The target is a DUF3368 domain-containing protein from unclassified Acidobacteriota.

Target sequence: MSIVVSDTSPIRAFHFLRQISLLQRLFGAVIIPPAVANELIHPAHPFEPLDLSVIPFVEVRAPHDQQRVAHYANSLDIGEAEAITLAAELGALLLIDEIDGRAAAAAAGIPFVGVLGVLARAKREHLIDEVRPLIDRLRTELRFRIAEKLYKEFLEANGEKV

Starting nanobody, numbered sequentially: QVQLQESGGGLVQPGGSLRLSCSASGSSISGYFMGWYRQALGKQRELVANIFLNGITAYIDSVKGRFTISRDNAKNMVYLQMNSLKPEDTAVYFCNALVVRQGRVDEIEDYWGQGTQVTVSS

This is the structural model for those sequences.
């Protein structure tokens, strides 16, 4: 298992899918910064609050380099700014889907993976049988934006019918 | 693409030391996140230590201060120096190489060695 720092939306996605345990099974522990924890506990509508006590493998840990946080916060929300900074401090894999946050992580040399990459890995590890039911729920119920070409490529890459 | 082979395991008394080595072939490890994992009898495999491209290291709490991970990219080697060994460190130790290939869909790729047994008993 690798050390993983997560942004808000991947945690919310796996919680919605009732698959949050996949993160523990694949990665062991997941670390979130305080801004991400706050967004999960006190979300904007229409999201429901997440009780962190039901996911005890998730640890809240603050980044130390507040100048670096401030640098990222000029163009990213505070949750992403803290997550990228913390991942750099810990040498961790960053779980993030937002395009500007991923670009910042890439520029900083921080490894990152999105929700789809985690689902594909979970199938490869035989933790789930199919990715299609999960991605379909993300698309229709959470309005998770997946271009039709990407959707088809993802299903094909995982040996599933389009 | 990368093949990993661990060595250096063995039987040691409590308080002793061992140095594990992980030899890589087939590809350079310079682009990989490298780690040591262990699996005790009847338990799931767990992280012990990671070392990343920027030299940052991370350890689980039970080994902090006792274990040191290092890498030598020129020799394609990763090491785990284990000091002050305890019976609870008894496990098969595995070397791991991880990379995430970025694209439209990120792909986590990792490679594992066959493992080396470490046994700590009097």
């Amino acid at each position: 298992m690798s050390i993983v720092v997560s942004d808000t939306s991947p945690i919310r996605a796996f919680h919605f899918l009732r698959q949050i345990s996949l993160l523990q099974r694949l990665f062991g522990a997941v670390i979130i910064p305080p801004a991400v924890a706050n967004e999960l506990i006190h979300p904007a509508h229409p999201f429901e609050p997440l009780d962190l006590s039901v996911i005890p493998f998730v640890e809240v840990r603050a980044p130390h380099d507040q100048q670096r946080v401030a640098h990222y916060a000029n163009s990213l929300d505070i949750g992403e700014a803290e997550a990228i900074t913390l991942a750099a401090e810990l040498g961790a894999l960053l779980l993030i889907d937002e395009i500007d946050g991923r670009a910042a992580a890439a520029a900083a040399g921080i490894p990152f993976v999105g929700v789809l990459g985690v689902l594909a890995r979970a199938k490869r590890e035989h933790l789930i049988d199919e990715v299609r039911p999960l991605i379909d729920r993300l698309r229709t119920e959470l309005r998770f934006r997946i271009a039709e070409k990407l959707y088809k490529e993802f299903l094909e890459a995982n040996g599933e019918k389009v | 693409q990368v093949q990993l082979q661990e060595s250096g395991g063995g039987l040691v008394q409590p308080g002793g030391s061992l140095r594990l080595s992980c030899s890589a072939s087939g590809s350079s490890i310079s682009g990989y996140f490298m780690g040591w994992y262990r699996q005790a009898l009847g338990k799931q495999r767990e992280l012990v230590a990671n070392i990343f491209l920027n030299g940052i290291t991370a350890y689980i709490d039970s080994v902090k201060g006792r274990f040191t991970i290092s890498r030598d990219n020129a020799k394609n080697m990763v090491y785990l120096q284990m000091n002050s060994l305890k019976p609870e460190d008894t496990a098969v130790y595995f070397c791991n190489a991880l990379v995430v290939r970025q694209g439209r869909v990120d792909e986590i790729e990792d490679y594992w060695g066959q493992g080396t047994q470490v046994t700590v008993s009097s």

None of these binders has been made or tested; structures and binding effects alike are predictions.

Where p.Val100Tyr, p.Asp106Asn and p.Asp110Arg are made in the binder's CDR3, predicted affinity falls steeply. In the parent, Asp106 forms a salt bridge with target Arg102, Asp110 pairs with target Arg121 and Arg124, and Val100 grazes a hydrophobic patch. The variant cannot be placed reliably. Removing acids opposite arginines is a plausible cause, though tyrosine's bulk may contribute.

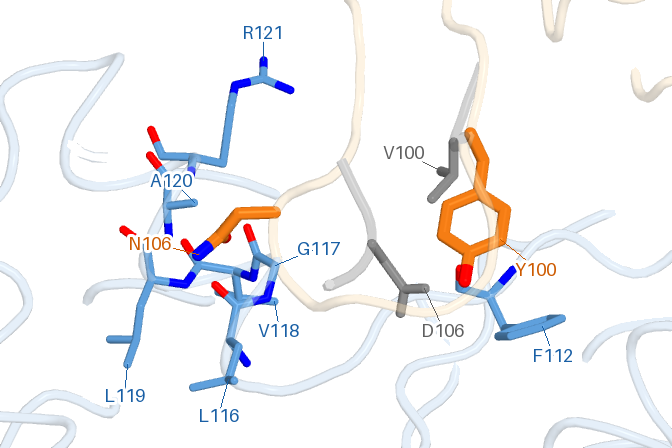
Replacements p.Val100Tyr and p.Asp106Asn are overlaid on the parent's pose near target Phe112 and Arg121, with old side chains gray, new ones orange and target residues blue. Each close-up shows one of several predicted models, with close polar atoms joined by dashes; the discussion ignores those that don't recur across predictions.

The predicted binding outcome for p.Phe52Leu, p.Gly103Asp and p.Ile108Glu, against the parent, is a large loss. Binder Phe52, in CDR2, originally rests on target Gly91 and Ala92, while binder Gly103 brushes target Arg102. Binder Ile108 lies against target Phe27, Val113 and Arg121, a partly nonpolar site that may suit glutamate poorly. No dependable pose emerges to check this.

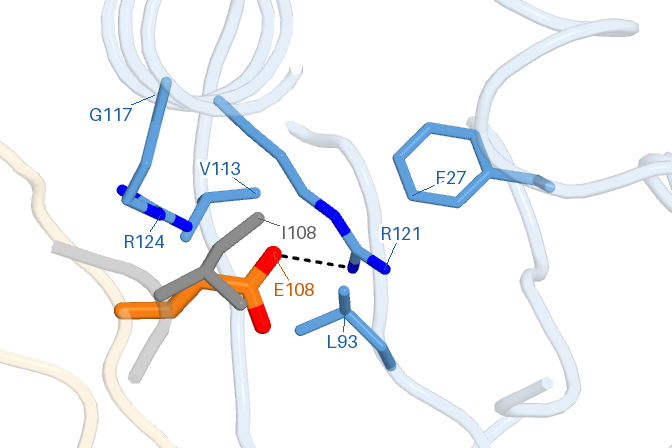
Replacement p.Ile108Glu is shown with target Phe27, Val113 and Arg121.

The p.Leu98Tyr, p.Ile108Gln variant is predicted to bind far more weakly than the parent. Its pose is unresolved. Binder Leu98 only skims target Ser2 beforehand, so another polar residue at binder position 108 is the likelier culprit, although the trial does not separate them.

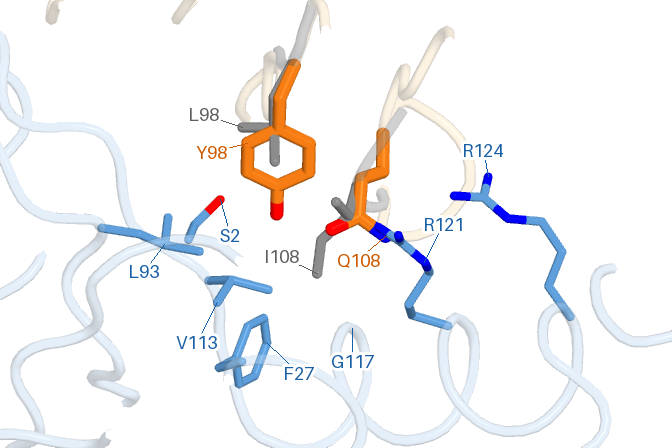
Replacements p.Ile108Gln and p.Leu98Tyr are overlaid on the parent's pose near target Ser2, Phe27 and Val113.

With p.Leu98Asn, p.Asp106Pro and p.Glu107Tyr, modelled binding holds about steady, and the parent stays. Binder Pro106 trades the salt bridge and a hydrogen bond to the target Gly114 backbone for packing against target Arg102, Phe112 and Val113. Binder Asn98 and Tyr107 make only glancing contact. The acid at 106 thus appears dispensable in this combination, perhaps because packing compensates.

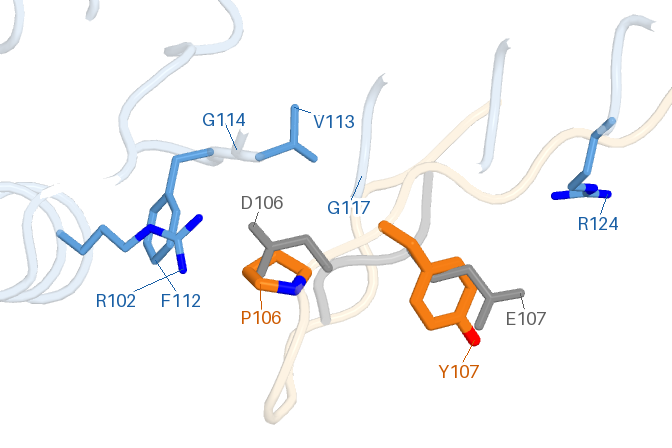
Replacements p.Asp106Pro and p.Glu107Tyr appear beside target Arg102, Phe112 and Val113.

For p.Val100Leu with p.Val105Ser, the computed verdict is strongly destabilizing for binding. The parent's Val105 nestles against target Leu116, Leu150 and Phe154, which a small polar serine would probably cover poorly. Binder Leu100 might also fit badly; without a trustworthy pose, either remains possible.

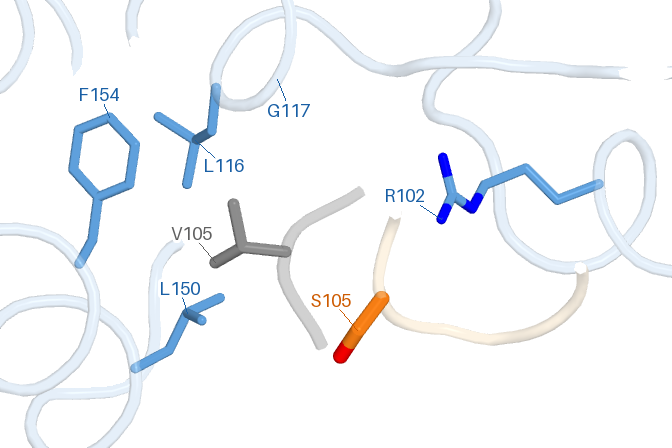
Replacement p.Val105Ser is overlaid on the parent's pose near target Leu116, Leu150 and Phe154.

On this prediction, p.Asn50Arg and p.Asp106Glu would make binding much stronger. Binder Asn50 scarcely reaches the target, whereas Arg50 hydrogen-bonds to target Ser2 and the target Gly91 backbone. Binder Glu106 keeps aspartate's contacts with target Arg102, Val113 and Gly114, and its extra length may ease their geometry. Neither replacement can be credited alone, and both enter the new parent.

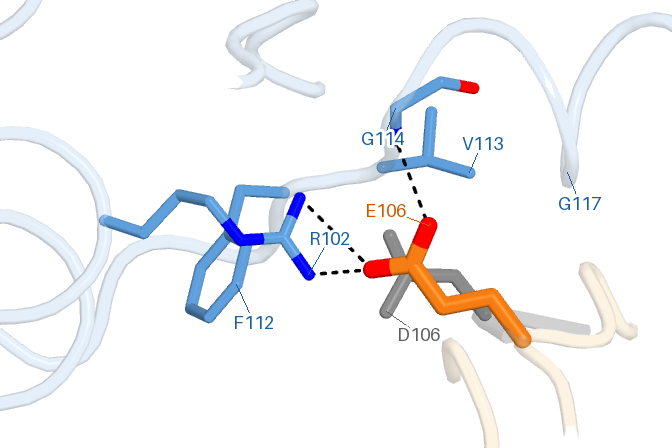
Replacement p.Asp106Glu is shown with target Arg102, Val113 and Gly114.

Where p.Phe52Leu and p.Val100Ile are made, predicted affinity climbs, and both carry forward. Binder residue 52 shifts from target Ala88 and Gly91 to target Gly109. Binder Ile100 retains target Phe112 and Val113 and also reaches target Leu93, suggesting that one more carbon fills this hydrophobic patch better.

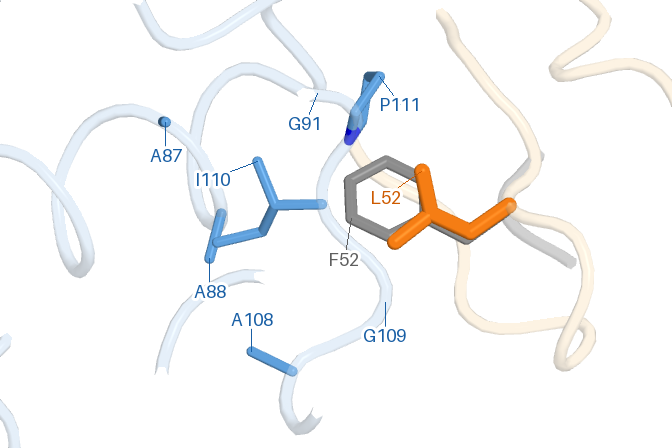
Replacement p.Phe52Leu appears beside target Ala88, Gly91 and Gly109.

The predicted binding outcome for p.Arg50Asn, p.Leu53Ile and p.Val99Arg is a gain over the parent, and all are kept. The binder's restored Asn50 now hydrogen-bonds to the backbone of target Leu90 and Gly91, where arginine bonds only to the latter. Binder positions 53 and 99 have no stable target contact before or after, so contacts cannot explain any part they play. Elsewhere, binder Tyr37 gains a hydrogen bond to the target Ile3 backbone, and binder Asp110 loses its salt bridge to target Arg121.

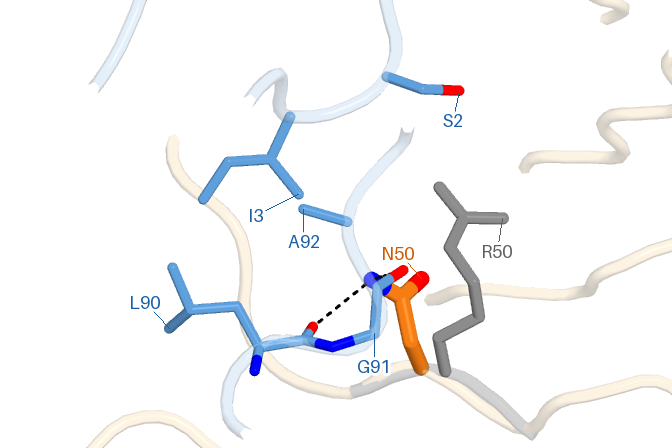
Replacement p.Arg50Asn is shown with target Leu90 and Gly91.

The p.Gln102Phe, p.Glu109Tyr variant and the parent are expected to bind about equally. Marginal contacts become closer ones, with binder Phe102 against target Phe112 and binder Tyr109 against target Arg124. The added aromatic packing brings no evident net benefit, and the parent stays.

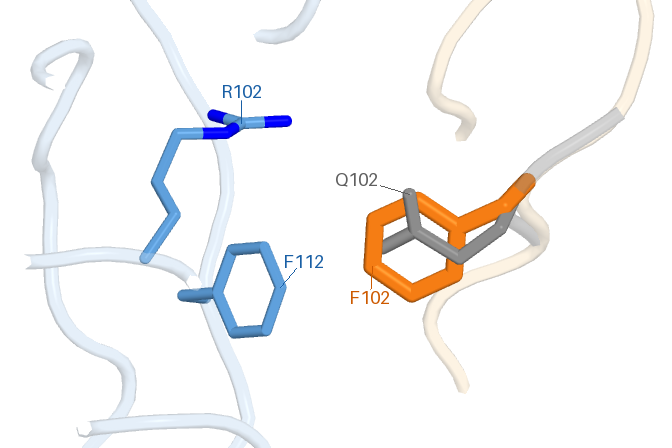
Replacement p.Gln102Phe appears beside target Arg102 and Phe112.

With p.Tyr59Asn, p.Ile100Phe and p.Gln102Val, modelled binding drops sharply. No reliable pose results. The parent's Tyr59 and Gln102 hardly engage the target, which points toward binder position 100, where a rigid ring may not fit the space that isoleucine fills.

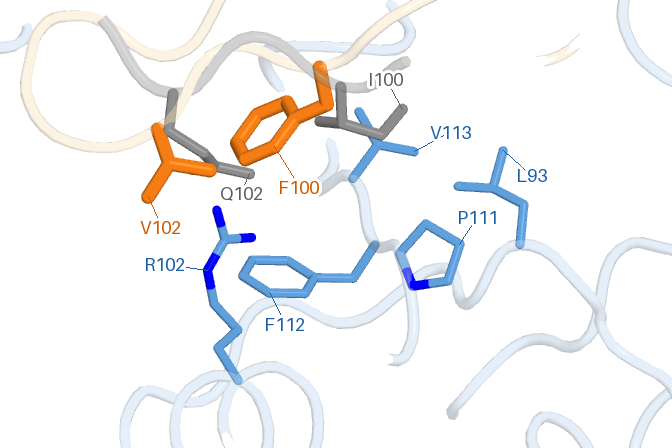
Replacements p.Ile100Phe and p.Gln102Val are shown with target Leu93, Phe112 and Val113.

For p.Asn50Val with p.Glu106Gln, the computed verdict is severely destabilizing for binding. Valine's side chain cannot hydrogen-bond to the backbone of target Leu90 and Gly91, and glutamine cannot form a salt bridge with target Arg102. Either loss could matter, and the variant's placement is too uncertain to say more.

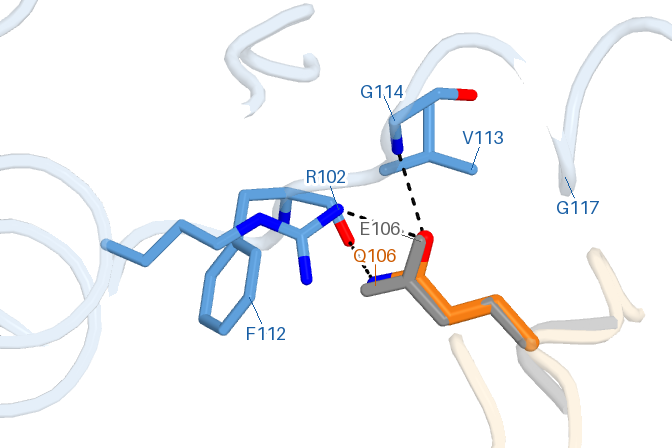
Replacement p.Glu106Gln appears beside target Arg102 and Gly114.

On this prediction, p.Ile108Tyr and p.Asp110Trp would make binding much weaker. In this parent, Asp110 touches target Met1 and hydrogen-bonds to the side chain and backbone of target Ser2. Tryptophan gives up those bonds to lie against target Ser2 and Leu93, while binder Ile100 loses that leucine. Binder Tyr108 still packs but drops a backbone hydrogen bond to target Arg124. Bulk seems a poor substitute for these polar links.

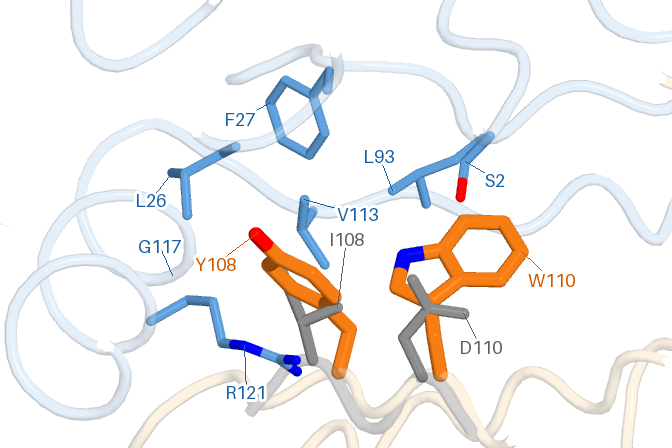
Replacements p.Ile108Tyr and p.Asp110Trp are shown with target Ser2, Phe27, Leu93 and Arg121.

Where p.Leu52Phe and p.Arg104Ala are made, predicted affinity falls a long way. Binder Phe52 keeps target Gly91 and adds target Ala88 and Gly109, and binder Ala104 still touches target Glu153, so the contacts do not explain the loss. Removing a positive charge near that glutamate is one possibility.

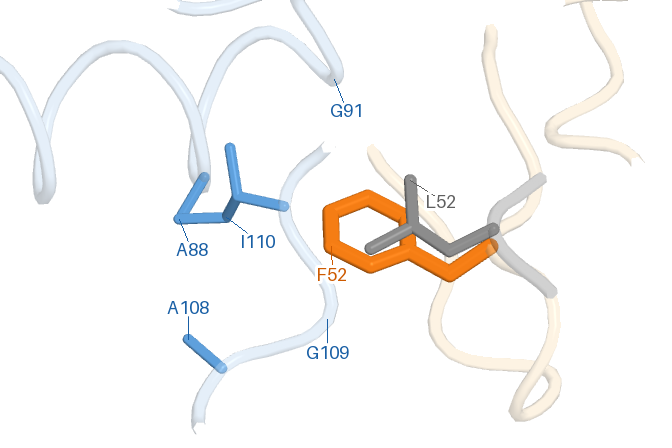
Replacement p.Leu52Phe appears beside target Ala88, Gly91 and Gly109.

The predicted binding outcome for p.Phe33Leu and p.Asn50Tyr, relative to the parent, is a heavy loss. The variant has no convincing pose. Binder Phe33, in CDR1, normally sits against target Pro111, an aromatic–proline pairing that leucine may not match. Tyrosine may also be too large for asparagine's place beside target Leu90 and Gly91.

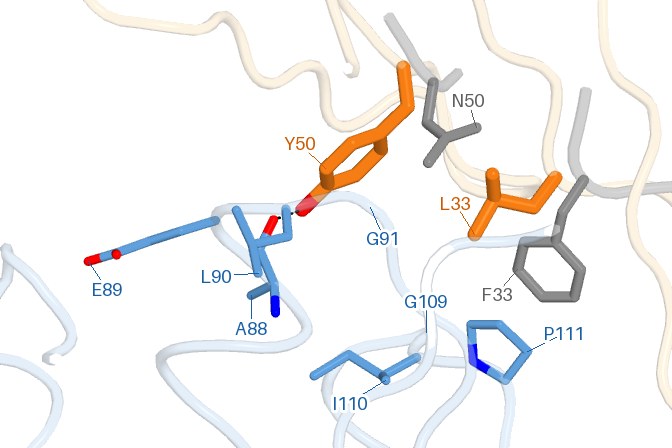
Replacements p.Asn50Tyr and p.Phe33Leu are shown with target Leu90, Gly91 and Pro111.

The p.Asn50Gly, p.Asn54Asp variant is expected to bind far more weakly than the parent. Binder Gly50 loses asparagine's hydrogen bonds, while binder residue 54 stays at the fringe near target Ala108. New salt bridges from binder Glu107 and Asp110 to target Arg124 and Arg121, respectively, do not rescue it, which suggests that the bonds to the target backbone matter more.

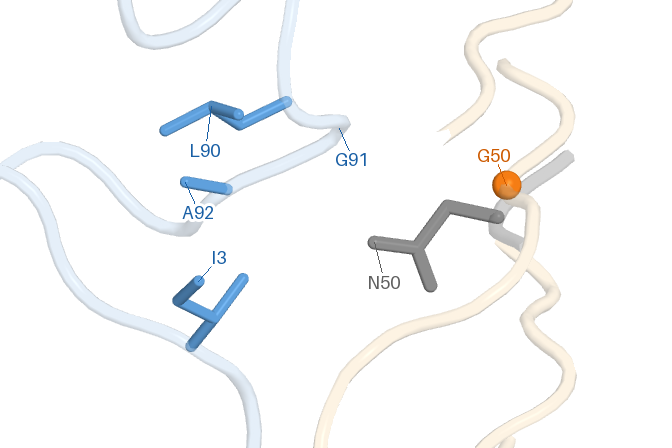
Replacement p.Asn50Gly appears beside target Leu90 and Gly91.

With p.Asn96Ile and p.Asp110Thr, modelled binding drops steeply. The parent's Asn96 and Asp110 both hydrogen-bond to target Ser2. Isoleucine has no polar side chain and threonine is shorter and uncharged, so this anchor probably fails, though no credible pose confirms it.

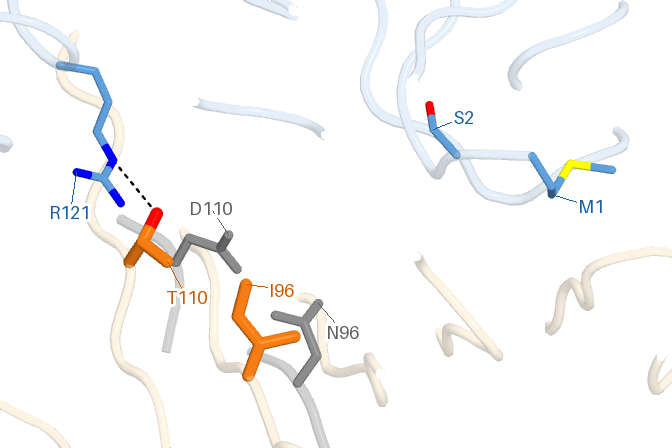
Replacements p.Asp110Thr and p.Asn96Ile are shown with target Met1, Ser2 and Arg121.

The best design overall carries p.Phe52Leu, p.Leu53Ile, p.Val99Arg, p.Val100Ile and p.Asp106Glu, and is predicted to bind far more strongly than the starting nanobody.

Final sequence: QVQLQESGGGLVQPGGSLRLSCSASGSSISGYFMGWYRQALGKQRELVANILINGITAYIDSVKGRFTISRDNAKNMVYLQMNSLKPEDTAVYFCNALRIRQGRVEEIEDYWGQGTQVTVSS

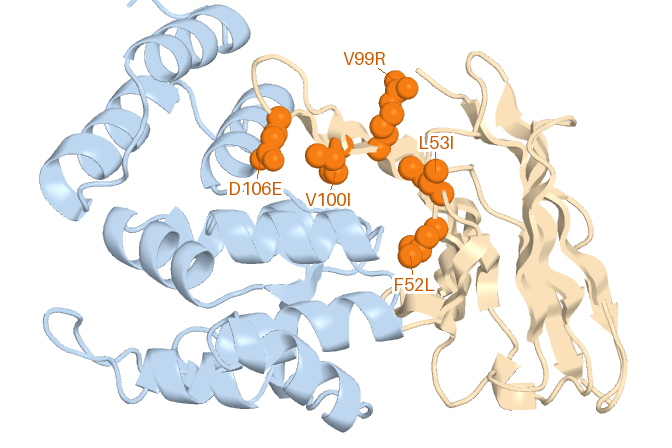
The final complex shows the target in pale blue and the binder in pale orange, with side chains that differ from the start as orange spheres.

Because every trial combines replacements, preferences at single positions are inferences. In the binder's CDR3, the predictions favor medium-sized hydrophobic side chains: Ile100 against target Leu93, Phe112 and Val113, Val105 against target Phe154, and Ile108 against target Val113 and Arg121. They also favor binder Glu106 opposite target Arg102, although proline is tolerated there in one combination.

Around this core, they favor short hydrogen-bonding side chains, with binder Asn50 facing the backbone of target Leu90 and Gly91, and binder Asn96 and Asp110 holding target Ser2. Binder Phe33, Leu52 and Arg104 appear worth keeping against target Pro111, Gly91 and Glu153, respectively.

The predictions disfavor binder variants with aromatics at 100, polar residues at 105 or 108, glycine, valine or tyrosine at 50, or a replaced Asp110. Extra contacts alone do not reliably improve predicted binding.